The target was a DUF2790 domain-containing protein from Gammaproteobacteria.

Target sequence: MSLRYLPGLSLLLAATAQAATPVPVYHYGMPVDVARVLQLSEPASDTCEVVLASMVYVDSAGRQHSLQYLKLARVCTDRG

Starting nanobody, numbered sequentially along the chain: DVQLVESGGGLVQPGGSLRLSCAASGFLSYRYVMGWFRQAPGKEREFIGAISWSTGYTYYEVSEKGRFTISRDNSKNTLYLQMNSLRPEDTAVYYCAANEIGSLGIFYDYWGQGTLVTVSS

A model of the two together, with the target as the first chain:
């Protein structure tokens, strides 16, 4: 009893894993090419504090990016 | 539109003090965050700190902590930078700037033309 196997292509079906690129956090002196802002967002905060906000933008070459940056929470500039 | 004009720069001896002013004209909403920056010859511009126009909340970049104080006077539409214990390394053009989104070190929409501070014997 012998079974003949062609050496099968052991092609692992690699699921295409999309690498999650970490969103960079702005530090002063970092070059940032912002041609157009698409979205600004920030965590809600009930206290005056520094928060980590996010921006989605398009650069001068038309490529989309995300960037995190420090800002004052909205209550820090609110009158009431 | 907001216009910003710095003043108070000049020559000062090491160990001395200097107060810079930034006069604002035009419309300043309560949402503005005002910042101080400086640029030494041959170096990139660096962030010093910022203040909320409406509440007076201040934020300082860590490297120059304790020698510089940011304040504002809403009745005079003026931002201040008090600099103490000045060193030759503090020689730079000092800029004030403003933004409405509340960011600290980036995205300033309005800038003054700068005032030169020289710290030298």
């Amino acid at each position: 009893m012998s079974l003949r196997y062609l050496p099968g292509l052991s092609l692992l079906l690699a699921a295409t894993a999309q690498a999650a690129t970490p969103v960079p956090v702005y530090h002063y002196g970092m070059p940032v090419d912002v041609a157009r802002v698409l979205q600004l967002s920030e965590p809600a905060s009930d206290t005056c504090e520094v928060v980590l906000a996010s921006m989605v933008y398009v650069d001068s070459a038309g490529r989309q990016h995300s960037l995190q940056y420090l800002k004052l929470a909205r209550v820090c500039t609110d009158r009431g | 539109d907001v216009q910003l004009v710095e003043s108070g720069g000049g020559l000062v001896q090491p160990g001395g003090s200097l107060r810079l002013s930034c006069a604002a004209s035009g419309f300043l909403s309560y949402r503005y965050v005002m910042g101080w920056f400086r640029q030494a010859p041959g170096k990139e511009r660096e962030f010093i700190g910022a203040i909320s126009w409406s509440t007076g909340y201040t934020y300082y970049e860590v490297s120059e902590k304790g020698r510089f104080t940011i304040s504002r006077d809403n009745s005079k539409n003026t931002l201040y930078l008090q600099m103490n214990s000045l060193r030759p390394e503090d020689t730079a053009v000092y800029y004030c700037a403003a933004n409405e989104i509340g960011s600290l070190g980036i995205f300033y929409d309005y800038w003054g033309q700068g005032t030169l501070v020289t710290v030298s014997s």

All structures and outcomes here were computed, and none has been confirmed by experiment.

Introduced into the starting design, L28->I, T55->I and F107->L produced a predicted gain in binding, making this mutant the incumbent. In CDR2, I55 gave up threonine's hydrogen bond to the target's C76 backbone but lay against both C48 and C76, a plausible home for a nonpolar side chain. In CDR3, L107 kept phenylalanine's contacts with target M55 and Y69, while binder position 28 made no steady contact either way. This mutant alone could not apportion the credit.

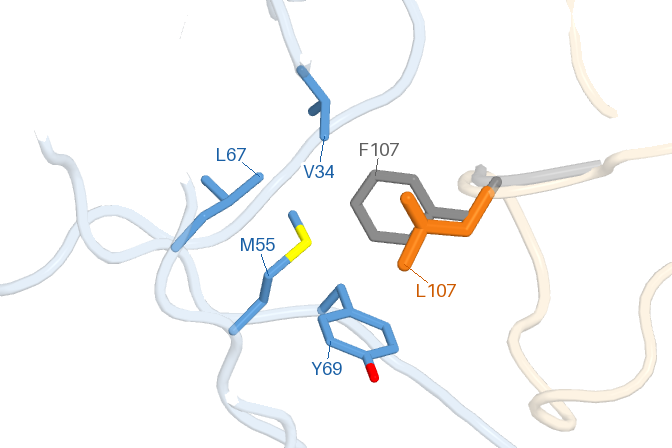
F107->L beside target V34, M55, L67 and Y69, with the old side chain gray, the new one orange and target residues blue. Throughout, dashed lines are the polar contacts of just the one model drawn; the text goes by what most predictions agree on, which may be fewer bonds.

G102->F, S103->D and I106->N, applied together, yielded a far looser predicted binder. These CDR3 positions had supplied a backbone hydrogen bond to target L72 and contacts with Y26, V32 and Y69. The mutant could not be placed reliably, so blaming the added bulk or polarity would be conjecture.

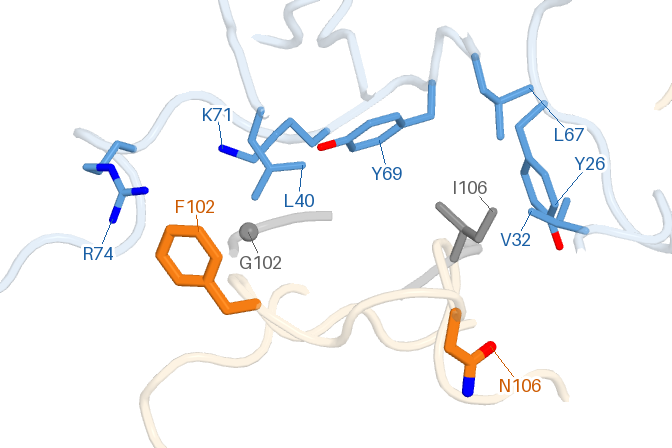
I106->N and G102->F near target Y26, V32, Y69 and K71.

With G105->R, predicted binding improved, and the substitution was carried forward. Glycine had only grazed target Y26, whereas arginine rested against it, although binder I106 lost target V32. Arginine's long chain and flat, charged tip suit an aromatic ring, which may explain the gain.

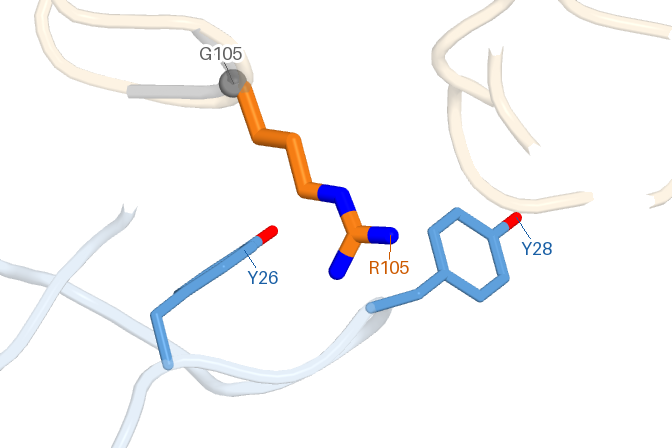
G105->R beside target Y26 and Y28.

Computationally, the mutant carrying Y57->F and I101->V bound more favorably than the incumbent and replaced it. F57 kept tyrosine's contacts with target C48 and L72, suggesting that the hydroxyl was dispensable. The smaller V101 retained target L40 and added Y69 and a backbone hydrogen bond to K71. A closer fit of CDR3 seemed plausible, but neither substitution was tested alone.

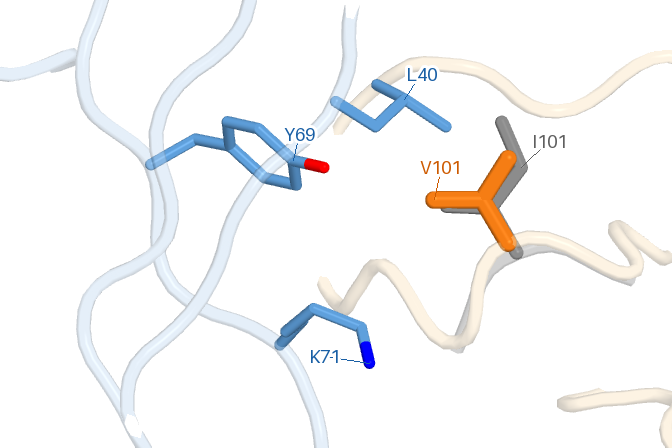
I101->V among target L40, Y69 and K71.

Introducing S54->A, V101->I and L107->Q produced a loss in predicted binding. A54 touched target T77 but had no hydroxyl to bond with the C76 backbone, and I101 lost the hydrogen bond to target K71. Q107 put a polar amide beside target V34 and M55 and no longer met Y69. Any of these could have contributed.

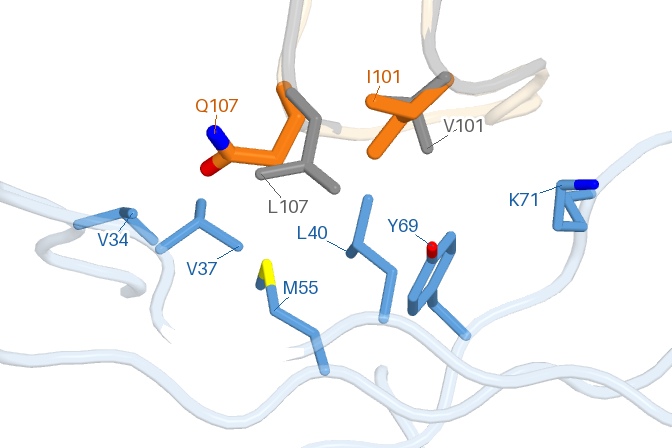
L107->Q and V101->I near target V34, L40, M55, Y69 and K71.

F57->Y, S103->V and L107->F yielded a much looser binder in the prediction. Y57 and V103 kept their predecessors' partners, but F107 traded target V34 and Y69 for V32 while staying on M55. Binder V101 also came away from target L40 and Y69, suggesting that CDR3 sat differently.

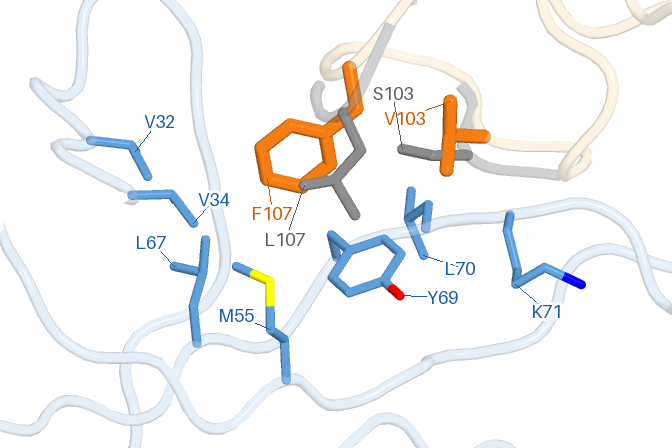
L107->F and S103->V beside target V32, V34, M55 and Y69.

For G102->P, modelled binding worsened sharply. The backbone hydrogen bond with target L72 survived, but binder V101 lost target L40 and binder S52 lost its bond to target C76. Proline's ring restricts the backbone and may have denied the loop a shape that glycine allowed.

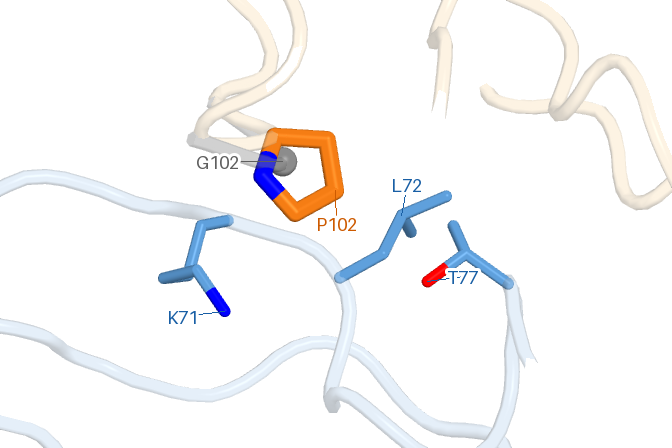
G102->P near target K71, L72 and T77.

Computationally, the mutant with Y30->P and V101->N bound less favorably than the incumbent. In CDR1, tyrosine had covered target T77, D78 and R79, whereas proline merely brushed T77. The polar N101 kept the backbone bond to target K71 but left L40 and Y69. Binder S52 and S54 also lost their bonds to target C76, so the disturbance spread beyond the two substitutions.

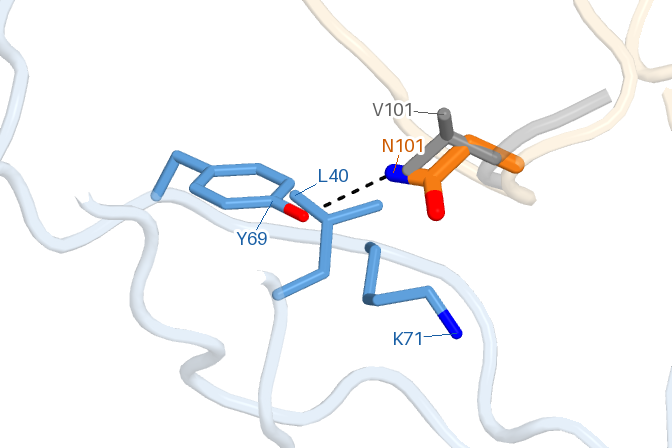
V101->N among target L40, Y69 and K71.

Introduced into the incumbent, G102->V produced a large loss in predicted binding. No trustworthy arrangement of the complex emerged, leaving the fate of the bond to target L72 unknown. Together with the proline mutant, this suggested that the position needed glycine's small size or backbone freedom.

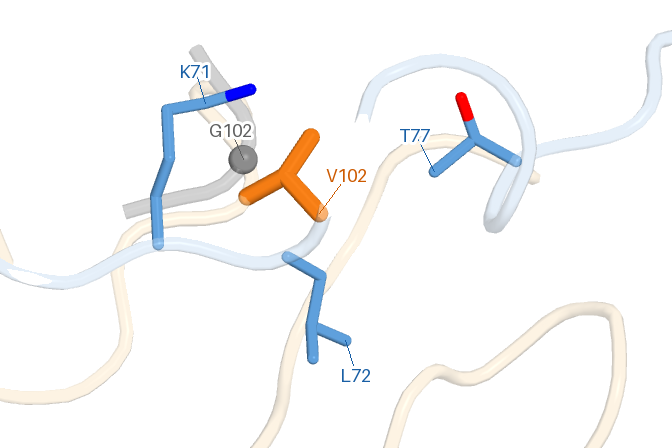
G102->V near target K71, L72 and T77.

V33->Y, S54->R and S103->G yielded a far looser modelled binder. Y33, in CDR1, kept target L72 and reached T77, which R54 also met in place of serine's bond to C76. Binder Y30 lost target T77, D78 and R79, perhaps crowded out by the two larger side chains, and G103 only skimmed target Y69, where serine had rested. New hydrogen bonds from the framework backbone to target Y28 did not compensate.

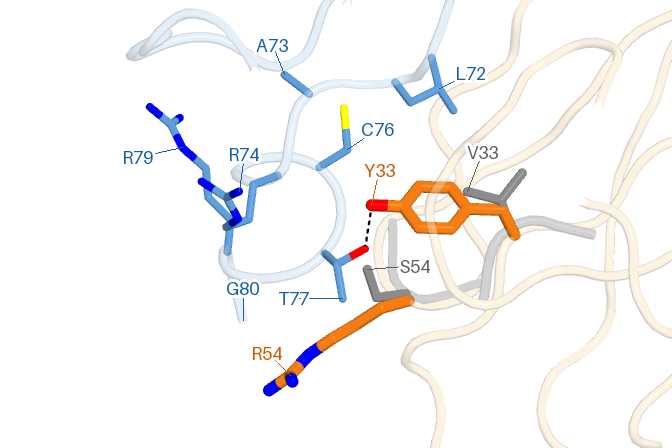
S54->R and V33->Y near target L72, C76, T77 and R79.

With I55->S and L107->F, predicted binding worsened greatly. S55 bonded to the target's C76 backbone but surrendered isoleucine's nonpolar contacts with C48 and C76. F107 held target M55 and Y69 but lost V34, and binder V101 again left target L40. Both loops thus gave up nonpolar contacts, a possible source of the loss.

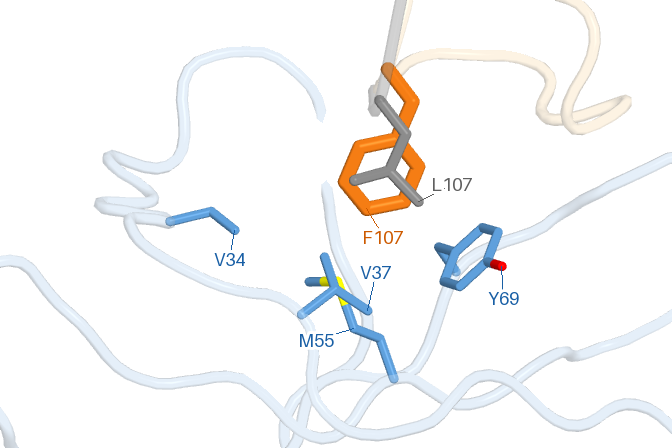
L107->F beside target V34, V37, M55 and Y69.

Computationally, the mutant carrying I55->G, F57->Y and L107->F bound much less favorably than the incumbent. Lacking a side chain, G55 lost target C48 and hardly reached C76, while its neighbors S52 and S54 lost their bonds to that cysteine's backbone. Y57 kept target C48 and L72, and F107 once more missed target V34. A more flexible CDR2, a poorly fitting ring at 107, or both could have been responsible.

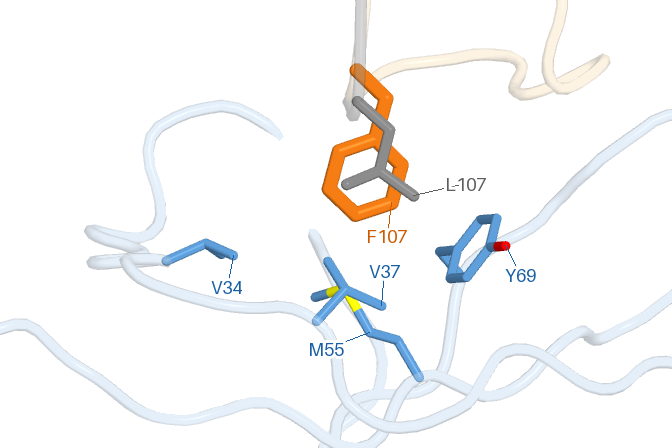
L107->F with target V34, V37, M55 and Y69 around it.

Introducing R105->M produced a loss in computed binding. Methionine still lay against target Y26, so simply touching that ring was apparently insufficient, and arginine's charged tip may have mattered. Farther away, binder S52 lost its bond to target C76 and binder I55 left target C48, though the framework gained contacts with target Y28.

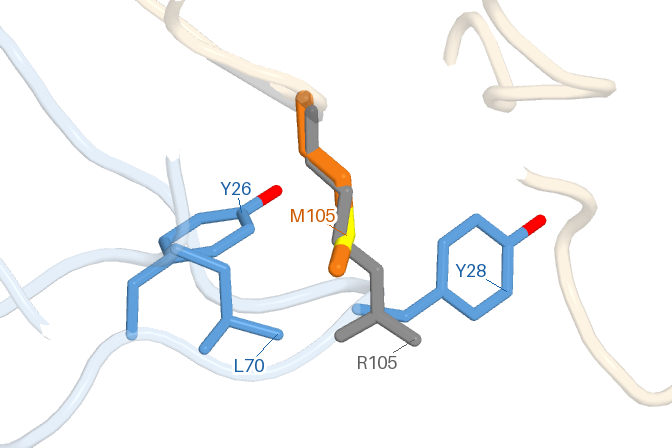
R105->M near target Y26, Y28 and L70.

S52->T yielded a predicted binder about equivalent to the incumbent, which stayed in place. Threonine exchanged serine's hydrogen bond to the target's C76 backbone for close contact with C76 and T77, while binder V33 lost target L72. Contact from the extra methyl group may have offset those losses.

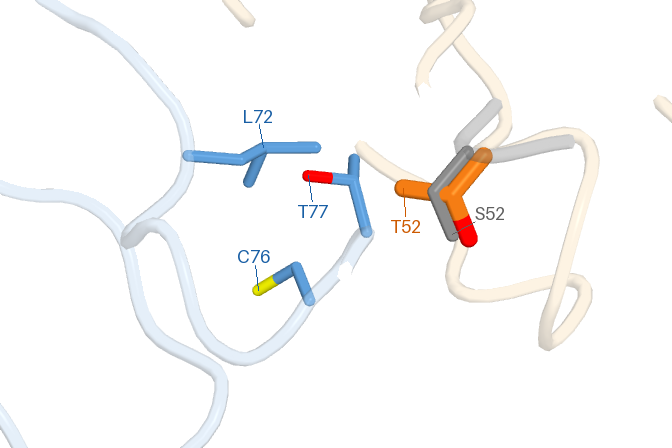
S52->T beside target L72, C76 and T77.

For I55->S with I106->F, modelled binding worsened. S55 again traded nonpolar contact with target C48 and C76 for a hydrogen bond. F106 kept target Y26 and Y69 and added V32, M55 and L67, but its neighbor L107 lost target V34. The ring's wider reach either brought no benefit or was outweighed by the change in CDR2.

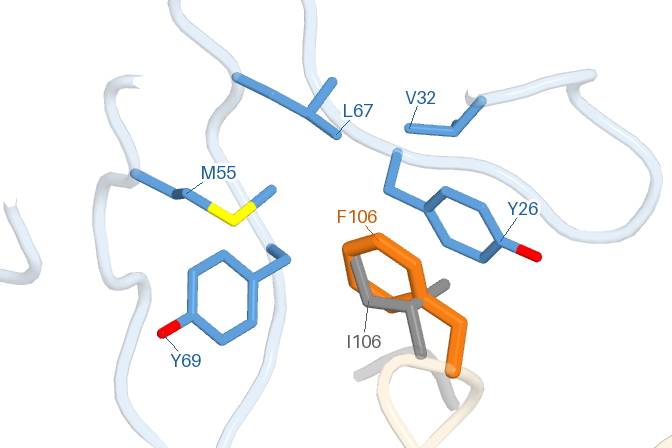
I106->F among target Y26, V32, M55, L67 and Y69.

Computationally, the mutant carrying only L107->F bound far less favorably than the incumbent. Phenylalanine retained target M55 and Y69 but lost V34, and binder V101 slipped off target L40. The rigid ring probably fitted this nonpolar patch less well than leucine and shifted CDR3. This substitution alone could account for the large losses in the three earlier mutants that shared it, and it suggested that F107->L had contributed to the first gain.

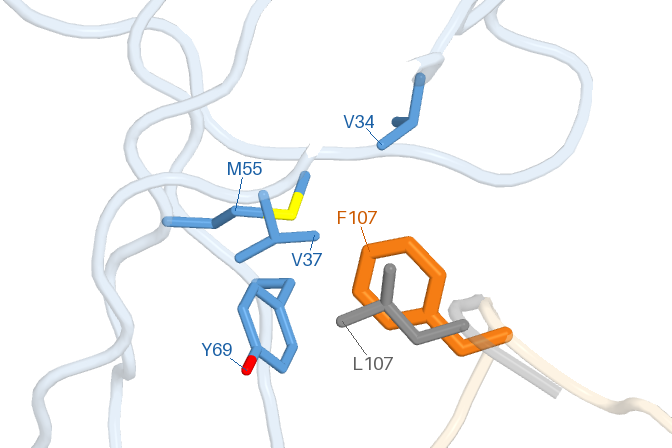
L107->F next to target V34, V37, M55 and Y69.

Introduced together, L104->V and I106->Y produced a large loss in predicted binding. The shorter V104 kept its backbone bond with target L70 and its contacts with V50, K71 and L72, but no longer nestled against L70. Y106 stayed on target Y26 and exchanged Y69 for Y28. Either substitution may have unseated CDR3, since V101 also lost target L40.

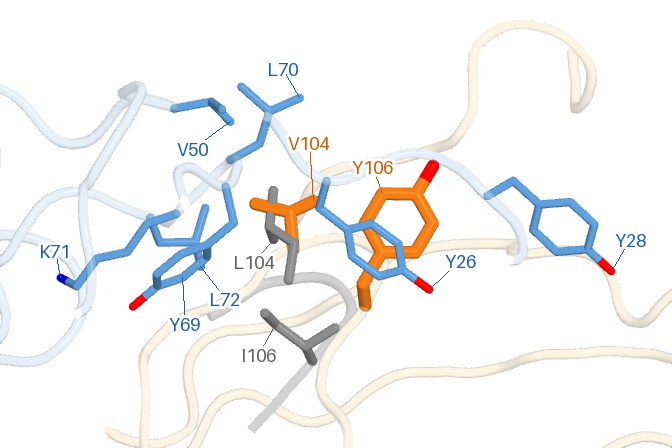
L104->V and I106->Y near target Y26, Y28, V50, Y69, L70 and L72.

The best design overall was the fourth mutant, which carried L28->I, T55->I, Y57->F, I101->V, G105->R and F107->L. It was predicted to bind far better than the start, with a confidently modelled interface.

Final sequence: DVQLVESGGGLVQPGGSLRLSCAASGFISYRYVMGWFRQAPGKEREFIGAISWSIGFTYYEVSEKGRFTISRDNSKNTLYLQMNSLRPEDTAVYYCAANEVGSLRILYDYWGQGTLVTVSS

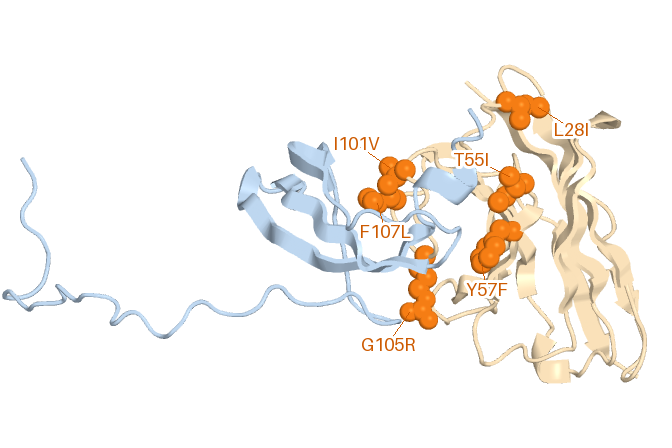
The whole final complex, with the target pale blue, the binder pale orange and the side chains that differ from the start as orange spheres.

The predictions favored a CDR3 that hydrogen-bonded through its backbone to target L70, K71 and L72 and surrounded those bonds with modest aliphatic side chains. Binder V101 met target L40 and Y69, binder L104 met target V50 and L70 through L72, and binder I106 met target Y26 and Y69. The clearest preferences, each backed by single substitutions, were glycine at 102, arginine at 105 against target Y26, and leucine over phenylalanine at 107 against target V34, M55 and Y69.

Elsewhere the evidence came mostly from combined substitutions and was less certain. In CDR2, the predictions favored nonpolar I55 and F57 around target C48, with small hydroxyl side chains at 52 and 54 near the target's C76 backbone. In CDR1, the best design kept Y30 across target T77 through R79 and paired R31 with target D78 in a salt bridge.

Above all, the predictions argued against replacing binder G102 or putting phenylalanine at 107. Mutants with polar amides at 101, 106 or 107, aromatic rings at 106, added bulk at 33 and 54, or smaller side chains at 30, 55 or 104 also fared worse, although none of those changes was tested alone.